A tryptophan sits in a loop of the target, a small CPxCG-related zinc finger protein from Halorubrum, with an aspartate just before it and a phenylalanine, a proline and a methionine just after. What should a binder offer such a surface?

The target sequence: MTDEVPDTCARCGDTIPGRPSVFDLKPDYREYLEEERDLDWFPMGPVVVCCSDCSHRLDHLHEALSEHRAYGSDEQTEEIELMLFGELDDLDLDGVVDHGHFL

The starting design, a minibinder of 91 residues: SLVKKYELLVEVDGKTYKLTLEITDDNVIATPEDGTTVEAVKDGDTLTITIGKDNIVILRISDNGILYLADVYNKASDKPLPFRIWHRKLN

Folding the sequences together gives this model.
Amino acid sequence: MTDEVPDTCARCGDTIPGRPSVFDLKPDYREYLEEERDLDWFPMGPVVVCCSDCSHRLDHLHEALSEHRAYGSDEQTEEIELMLFGELDDLDLDGVVDHGHFL
Amino acid sequence: SLVKKYELLVEVDGKTYKLTLEITDDNVIATPEDGTTVEAVKDGDTLTITIGKDNIVILRISDNGILYLADVYNKASDKPLPFRIWHRKLN
Repeated sequence: MTDEVPDTCARCGDTIPGRPSVFDLKPDYREYLEEERDLDWFPMGPVVVCCSDCSHRLDHLHEALSEHRAYGSDEQTEEIELMLFGELDDLDLDGVVDHGHFL
Repeated sequence: SLVKKYELLVEVDGKTYKLTLEITDDNVIATPEDGTTVEAVKDGDTLTITIGKDNIVILRISDNGILYLADVYNKASDKPLPFRIWHRKLN
């Protein structure tokens, strides 16, 4: 069980200057990580600690996936799914913490 | 119906509480590890868990059946308290 916030970005590994940005792990993304990345205890309000550029990238992918699931073709949706879940596969899980650290 | 079981670990105000949740379509039972008073009520996809007198944890069940945290607060405090909550699946 990890109760410290790292000072590195979970996506790119760079040291985060100043305040970190976070990416909220929506239930679908949390479920994916729980099932695919073998964790014992998992935060109930999980966020990914990121630098600003990486959080914007993940937010953008989340928004694009949501739009394409609603209105896009199956092919477009699959492309975005591969990009976003590929990002989740590569996350440093030490950077997945409970949102309560930022309240 | 199937029973989904979780353990929760809740940290607030320098204290740590551990409890087991047993969740069905219609109900939830919360069992504390120690003598702490714990109550749980399920209303649709919303679970309201009271730990002790004043600590409120609100969980929801997503469309995919995933348990997630919707809100936390202490009803006796007029300031936010930092809650940290973890879970693990038991089945």

Every structure and every effect on binding here is computed, not measured.

That tryptophan is target W41. The binder's eighth strand runs alongside it, making backbone hydrogen bonds with target F42 and M44. The first strand also touches W41, and the seventh meets a target helix at R30 and E31. Each variant changes the parent, meaning the best binder so far.

We begin with F83M+I85V. Binder F83, in a loop, grazes target D98 and G100, while I85, on the eighth strand, pairs backbones with target M44 and packs against it. What is your verdict on predicted binding: tighter, looser or the same?

Result: Much looser, with no reliable pose, so the starting design stays. Both substitutions change the shape of a nonpolar side chain, and this variant cannot separate their effects.

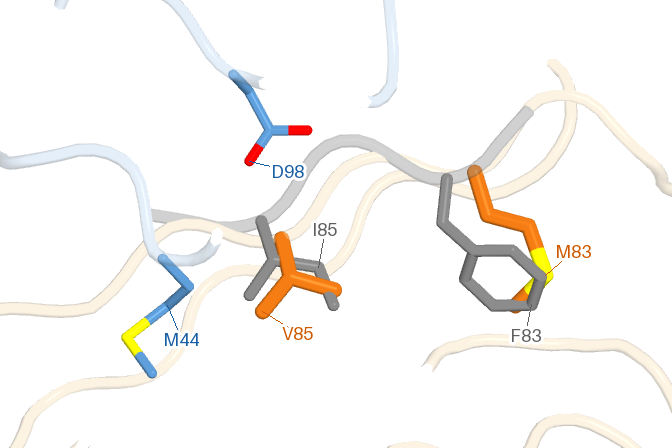
F83M+I85V is laid onto the parent's pose near target M44 and D98, with old side chains gray, new ones orange and target residues blue. These views use one predicted model apiece and draw its polar contacts as dashes; the text counts only contacts that most of the models share.

Next is S62D+H87M. Binder S62 has no steady contact. H87 hydrogen-bonds to target E34 and the F42 backbone, and rests against F42 and M44. Does the pair raise, lower or preserve predicted binding?

Result: It raises it, and this variant becomes the parent. Binder D62 brushes target P27. M87 loses the E34 bond but keeps the backbone pairing with F42 and the packing against M44, and binder K89 gains a salt bridge with target E31. Methionine may suit this nonpolar patch better, although neither substitution can claim the gain alone.

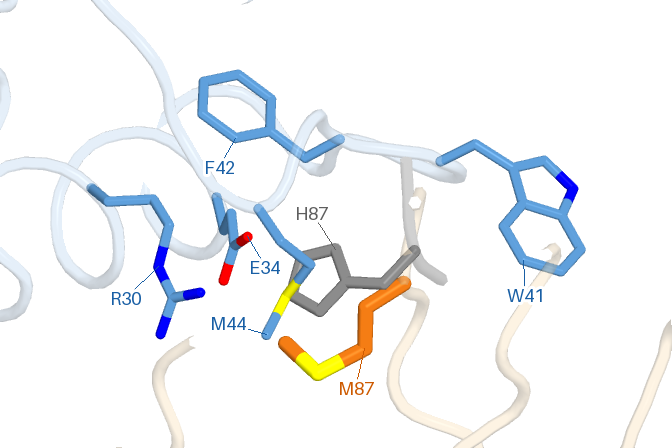
H87M is shown with target R30, E34, W41, F42 and M44.

Now take Y68N+I85L+M87Y. Binder Y68 leans on target P27, while I85 and M87 both touch target M44 and supply the backbone pairing. Does predicted binding go down?

Result: Yes, it falls steeply, and we keep the parent. No dependable pose emerges. Losing the ring at 68 or adding a bulky one at 87 could be responsible, as could the different branching at 85.

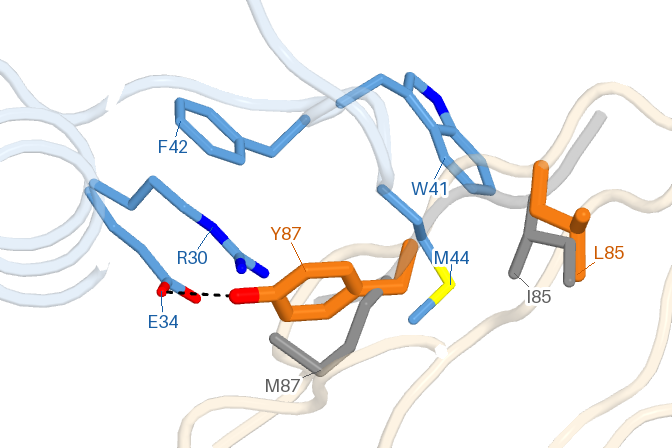
M87Y and I85L are shown with target R30, E34, W41, F42 and M44.

Consider L69Q. Binder L69, on the seventh strand, packs against target M44. How does glutamine change predicted binding?

Result: It erodes binding badly, leaving the modelled complex uncertain, and the parent stands. A polar amide is probably a poor partner for a methionine side chain, since burying it costs hydrogen bonds with water.

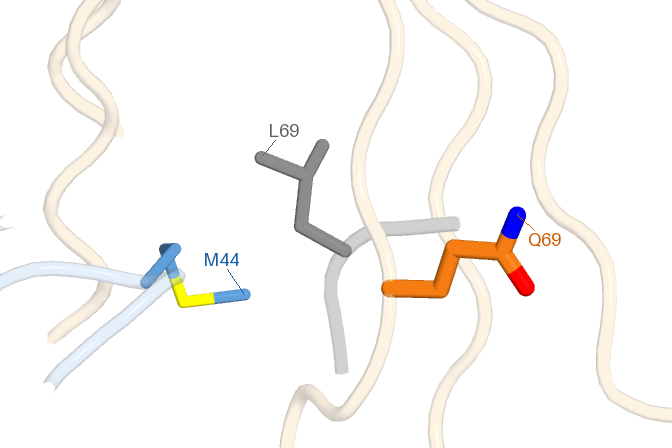
L69Q is laid onto the parent's pose beside target M44.

Turn to R84H. In the parent, binder R84 forms a salt bridge with target D3. Would you call this an affinity-maturing change?

Result: Yes, predicted affinity improves, and H84 is carried forward. It hydrogen-bonds to target D98 and packs against D98, G100 and H101, while binder P82 picks up target L103. A compact ring seems to fit the target's C-terminal stretch well enough to outweigh the lost salt bridge.

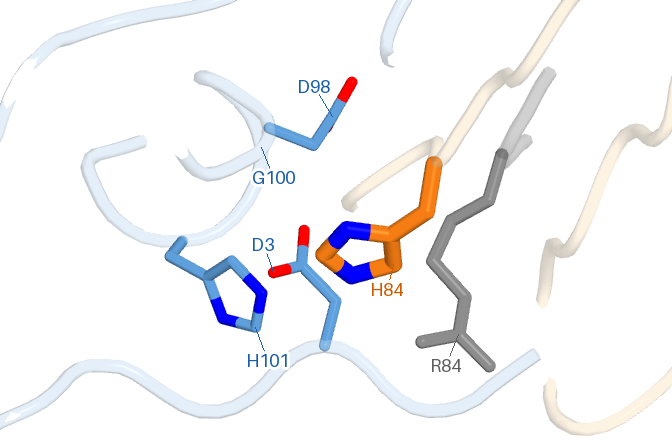
R84H is shown with target D3, D98, G100 and H101.

In E7K+L69F, the outgoing binder E7 lies against target W41, and L69 against target M44. Is the prediction tighter, looser or the same?

Result: Far looser, with no trustworthy placement, so both are dropped. Phenylalanine may crowd M44, but the charge reversal at position 7 could also contribute.

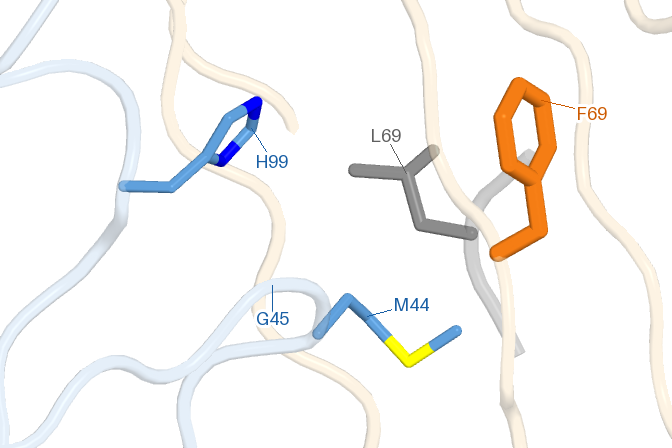
L69F is laid onto the parent's pose near target M44, G45 and H99.

Next comes G52A+P82I+W86Y. Binder G52 has no steady contact, P82 touches target L103, and W86 spreads across target M1, D3, W41, F42 and P43. Does this raise, lower or preserve predicted binding?

Result: It raises it, and all three enter the parent. Binder A52 still has no steady partner, and I82 rests on target G100. Y86 keeps the tryptophan's partners, adds target D98 and hydrogen-bonds to D3. A ring bearing a hydroxyl plausibly suits this partly nonpolar, partly acidic surface, though its share of the gain is not isolated.

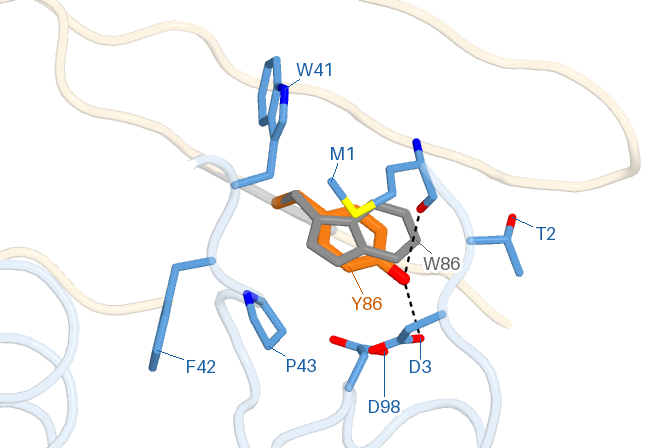
W86Y is shown with target M1, T2, D3, W41, F42, P43 and D98.

Now Y86S. Binder Y86 contacts the target's W41 loop and residues near both chain ends, with that hydrogen bond to D3. Does predicted binding go down?

Result: Yes, by a lot, and the pose becomes unreliable, so tyrosine stays. Serine also has a hydroxyl, but is presumably too short to span this surface or replace the ring's packing.

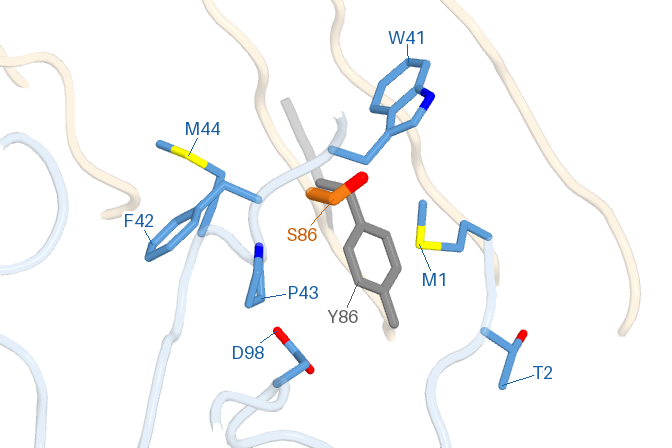
Y86S is laid onto the parent's pose among target residues including M1, W41, F42, P43 and D98.

Take Y68H+F83K. Binder Y68 sits against target P27, and F83 lightly touches target D98 and G100. Briefly, what happens to predicted binding?

Result: It erodes severely, with no convincing pose, and the parent is unchanged. Both variants replacing F83 have fared poorly, so it may matter more than its faint contacts suggest, but each carries a second substitution.

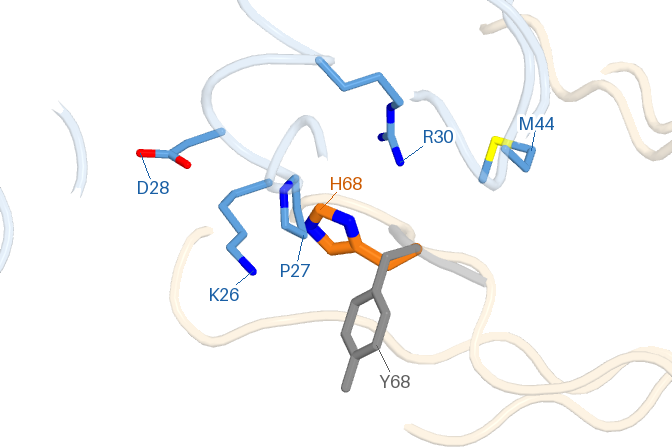
Y68H is laid onto the parent's pose near target K26, P27, D28, R30 and M44.

Consider L67E. Binder L67 makes a backbone hydrogen bond to target R30. Would glutamate here mature affinity?

Result: No, predicted affinity drops sharply, and leucine stays. E67 keeps the bond and even touches target P27, but neighbouring binder I66 loses its packing against target P27, D28 and E31. A negative charge near this acidic helix may unsettle the way the strand lies against it.

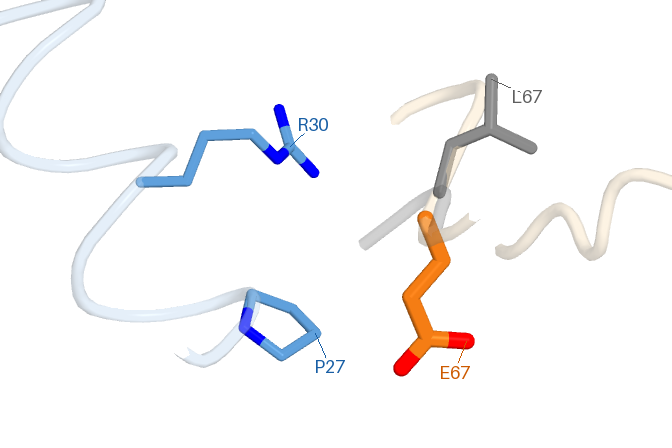
L67E is shown with target P27 and R30.

Then I82M. Binder I82 reaches from its loop to target G100. Your verdict on predicted binding: tighter, looser or the same?

Result: Much looser, so we retain isoleucine. M82 touches both G100 and L103 of the target, but binder Y86 loses target D98. That trade may be a poor one, though the contacts hardly explain so large a fall.

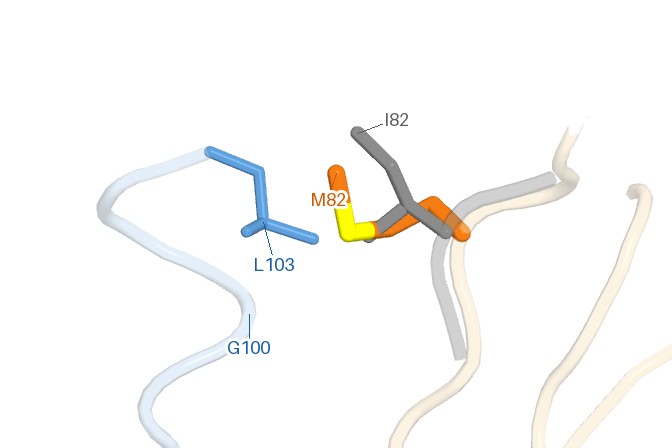
I82M is shown with target G100 and L103.

Look at I85F. Binder I85 meets target M44 through both backbone and side chain. Does phenylalanine raise, lower or preserve predicted binding?

Result: It lowers it greatly, no pose is credible, and the parent remains. The likely difficulty is bulk, since a large ring could keep the two backbones from pairing.

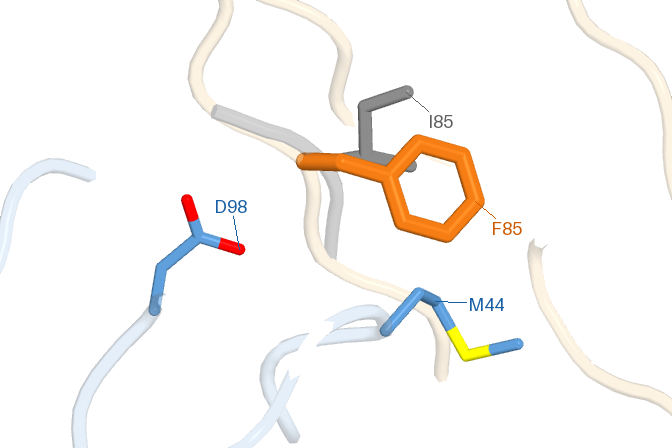
I85F is laid onto the parent's pose near target M44 and D98.

Now L8W+I85V+Y86K. Binder L8 has no steady contact, I85 pairs with target M44, and Y86 covers the patch around target W41 and D3. Does predicted binding go down?

Result: Yes, a long way, with no reliable pose, and nothing is kept. Losing the ring at 86 is a reasonable suspect given Y86S, but the other substitutions cannot be judged separately here.

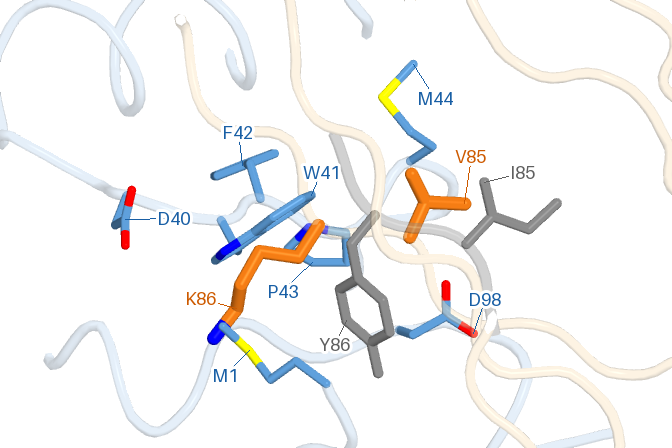
Y86K and I85V are laid onto the parent's pose near target residues including W41, F42, P43, M44 and D98.

In E7I+L59A+L67F, binder E7 starts against target W41, L59 just reaches target M44, and the L67 backbone bonds to target R30. How does predicted binding change?

Result: It erodes heavily, the placement is uncertain, and the parent holds. Shrinking one leucine and enlarging another might disturb the binder's own packing, but the contacts cannot settle the cause.

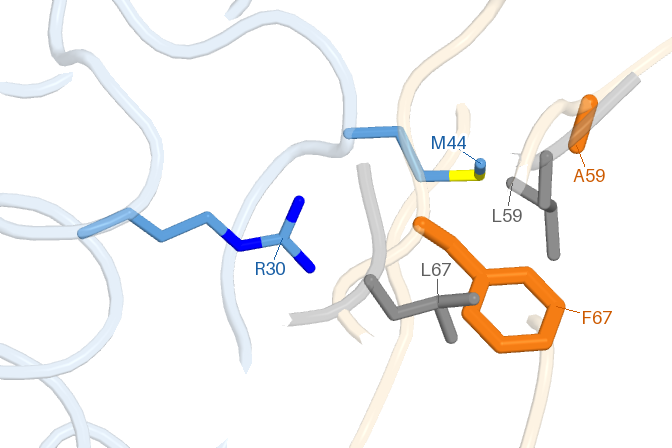
L67F and L59A are shown with target R30 and M44.

Turn to R88M. Binder R88 packs against target D40 and W41 and forms a salt bridge with D40. Is this an affinity-maturing change?

Result: No, expected affinity is far lower, with no dependable pose, so arginine stays. Methionine offers a long side chain without a charge, which suggests that the salt bridge matters.

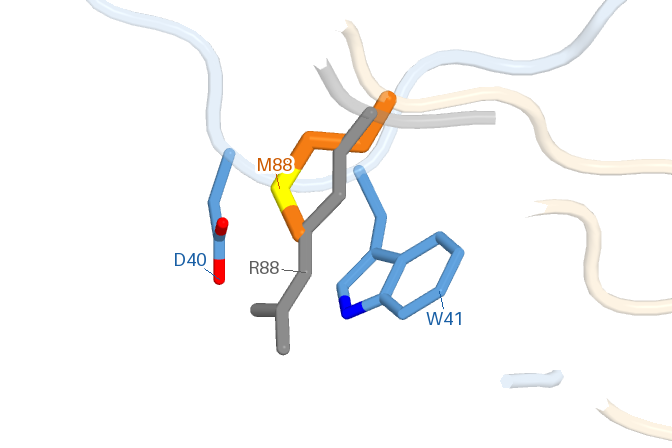
R88M is laid onto the parent's pose beside target D40 and W41.

Next, L9F. Binder L9, on the first strand, nestles against target M1 and W41. Is modelled binding tighter, looser or the same?

Result: Far looser, with the pose in doubt, and leucine is retained. An aromatic ring can stack with tryptophan, but there is probably too little room for one here.

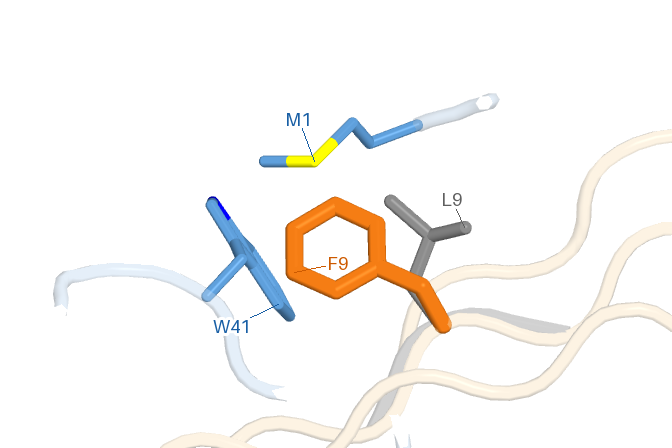
L9F is laid onto the parent's pose beside target M1 and W41.

Take I85V. Binder I85 still pairs backbones with target M44 and packs against it. Does valine raise, lower or preserve predicted binding?

Result: It raises it, and V85 joins the parent. Both interactions persist, so the contacts do not explain the gain. Valine keeps the branching that favors strands and, being smaller, may sit more easily. The earlier losses involving I85V therefore probably reflect the accompanying substitutions or, in the first case, a different parent.

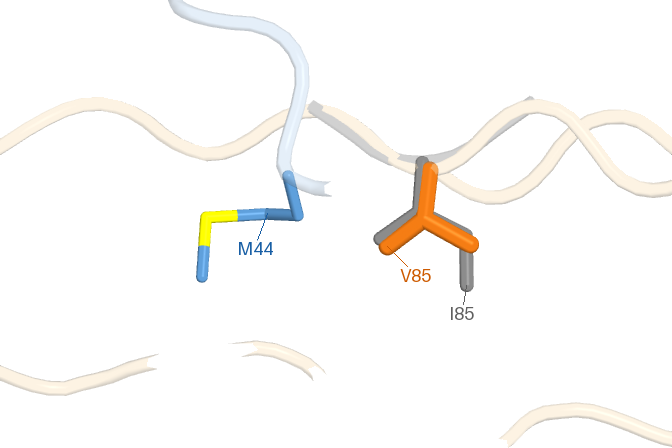
I85V is shown with target M44.

Consider L67F+I82K+Y86F. The backbone of binder L67 bonds to target R30, I82 touches target G100, and Y86 hydrogen-bonds to target D3 amid its broad packing. Does predicted binding go down?

Result: Yes, substantially, and the parent stands. F67 keeps the backbone bond, and K82 adds a hydrogen bond to the backbone of target G100. F86 retains target M1, W41, F42 and P43 but loses D3 and D98. Elsewhere, binder E11 lets go of target M1, and binder M87 stops packing against target F42. The missing hydroxyl plausibly contributes, although all three substitutions come together.

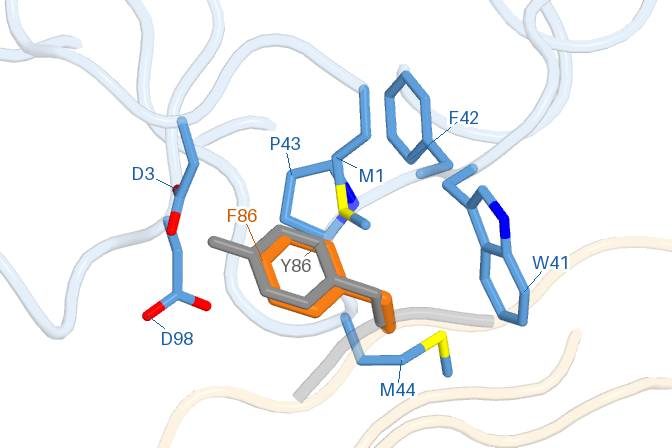
Y86F is shown with target M1, D3, W41, F42, P43, M44 and D98.

The best design overall carries G52A+S62D+P82I+R84H+I85V+W86Y+H87M. It is predicted to bind far better than the start, and its interface is modelled with confidence.

Its sequence: SLVKKYELLVEVDGKTYKLTLEITDDNVIATPEDGTTVEAVKDGDTLTITIAKDNIVILRIDDNGILYLADVYNKASDKPLIFHVYMRKLN

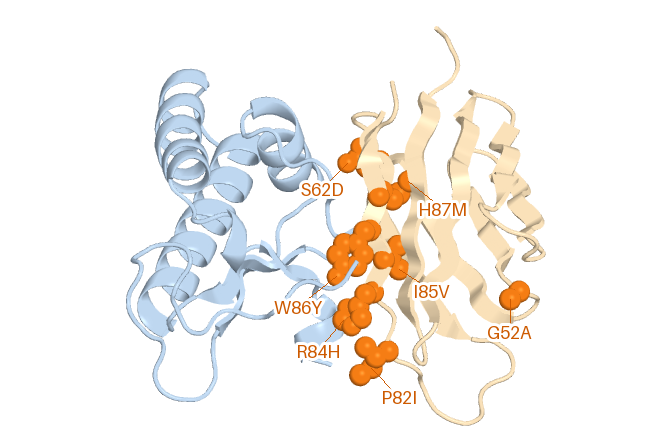
The final complex shows the target in pale blue and the binder in pale orange, with side chains that differ from the start as orange spheres.

So what does this target want? The predictions favor a binder strand that pairs with the backbone of target F42 and M44. Along that strand they favor histidine at 84 for target D98, G100 and H101, a small branched valine at 85, and tyrosine at 86, with its ring against the W41 loop and a hydrogen bond to target D3. Methionine at 87 suits target F42 and M44, and arginine at 88 complements target D40. Support for Y86 and M87 over the starting residues comes from combined substitutions.

Around this strand, the predictions favor leucine at binder 9 against target M1 and W41, leucine at 69 against target M44, and isoleucine over methionine at 82. In the best design, binder E7 and K18 also touch target W41, and E11 bonds to target M1 and T2. The target helix is held by packing from binder I66 and Y68, the backbone of L67, and salt bridges from K89 to target E31 and E35.

The predictions argue against bulky rings at binder 9 and 85, a polar side chain at 69, a negative charge at 67, and losing the ring at 86 or the positive charge at 88. They also favor judging the interface as a whole, because a substitution can gain a contact of its own while costing another residue its hold.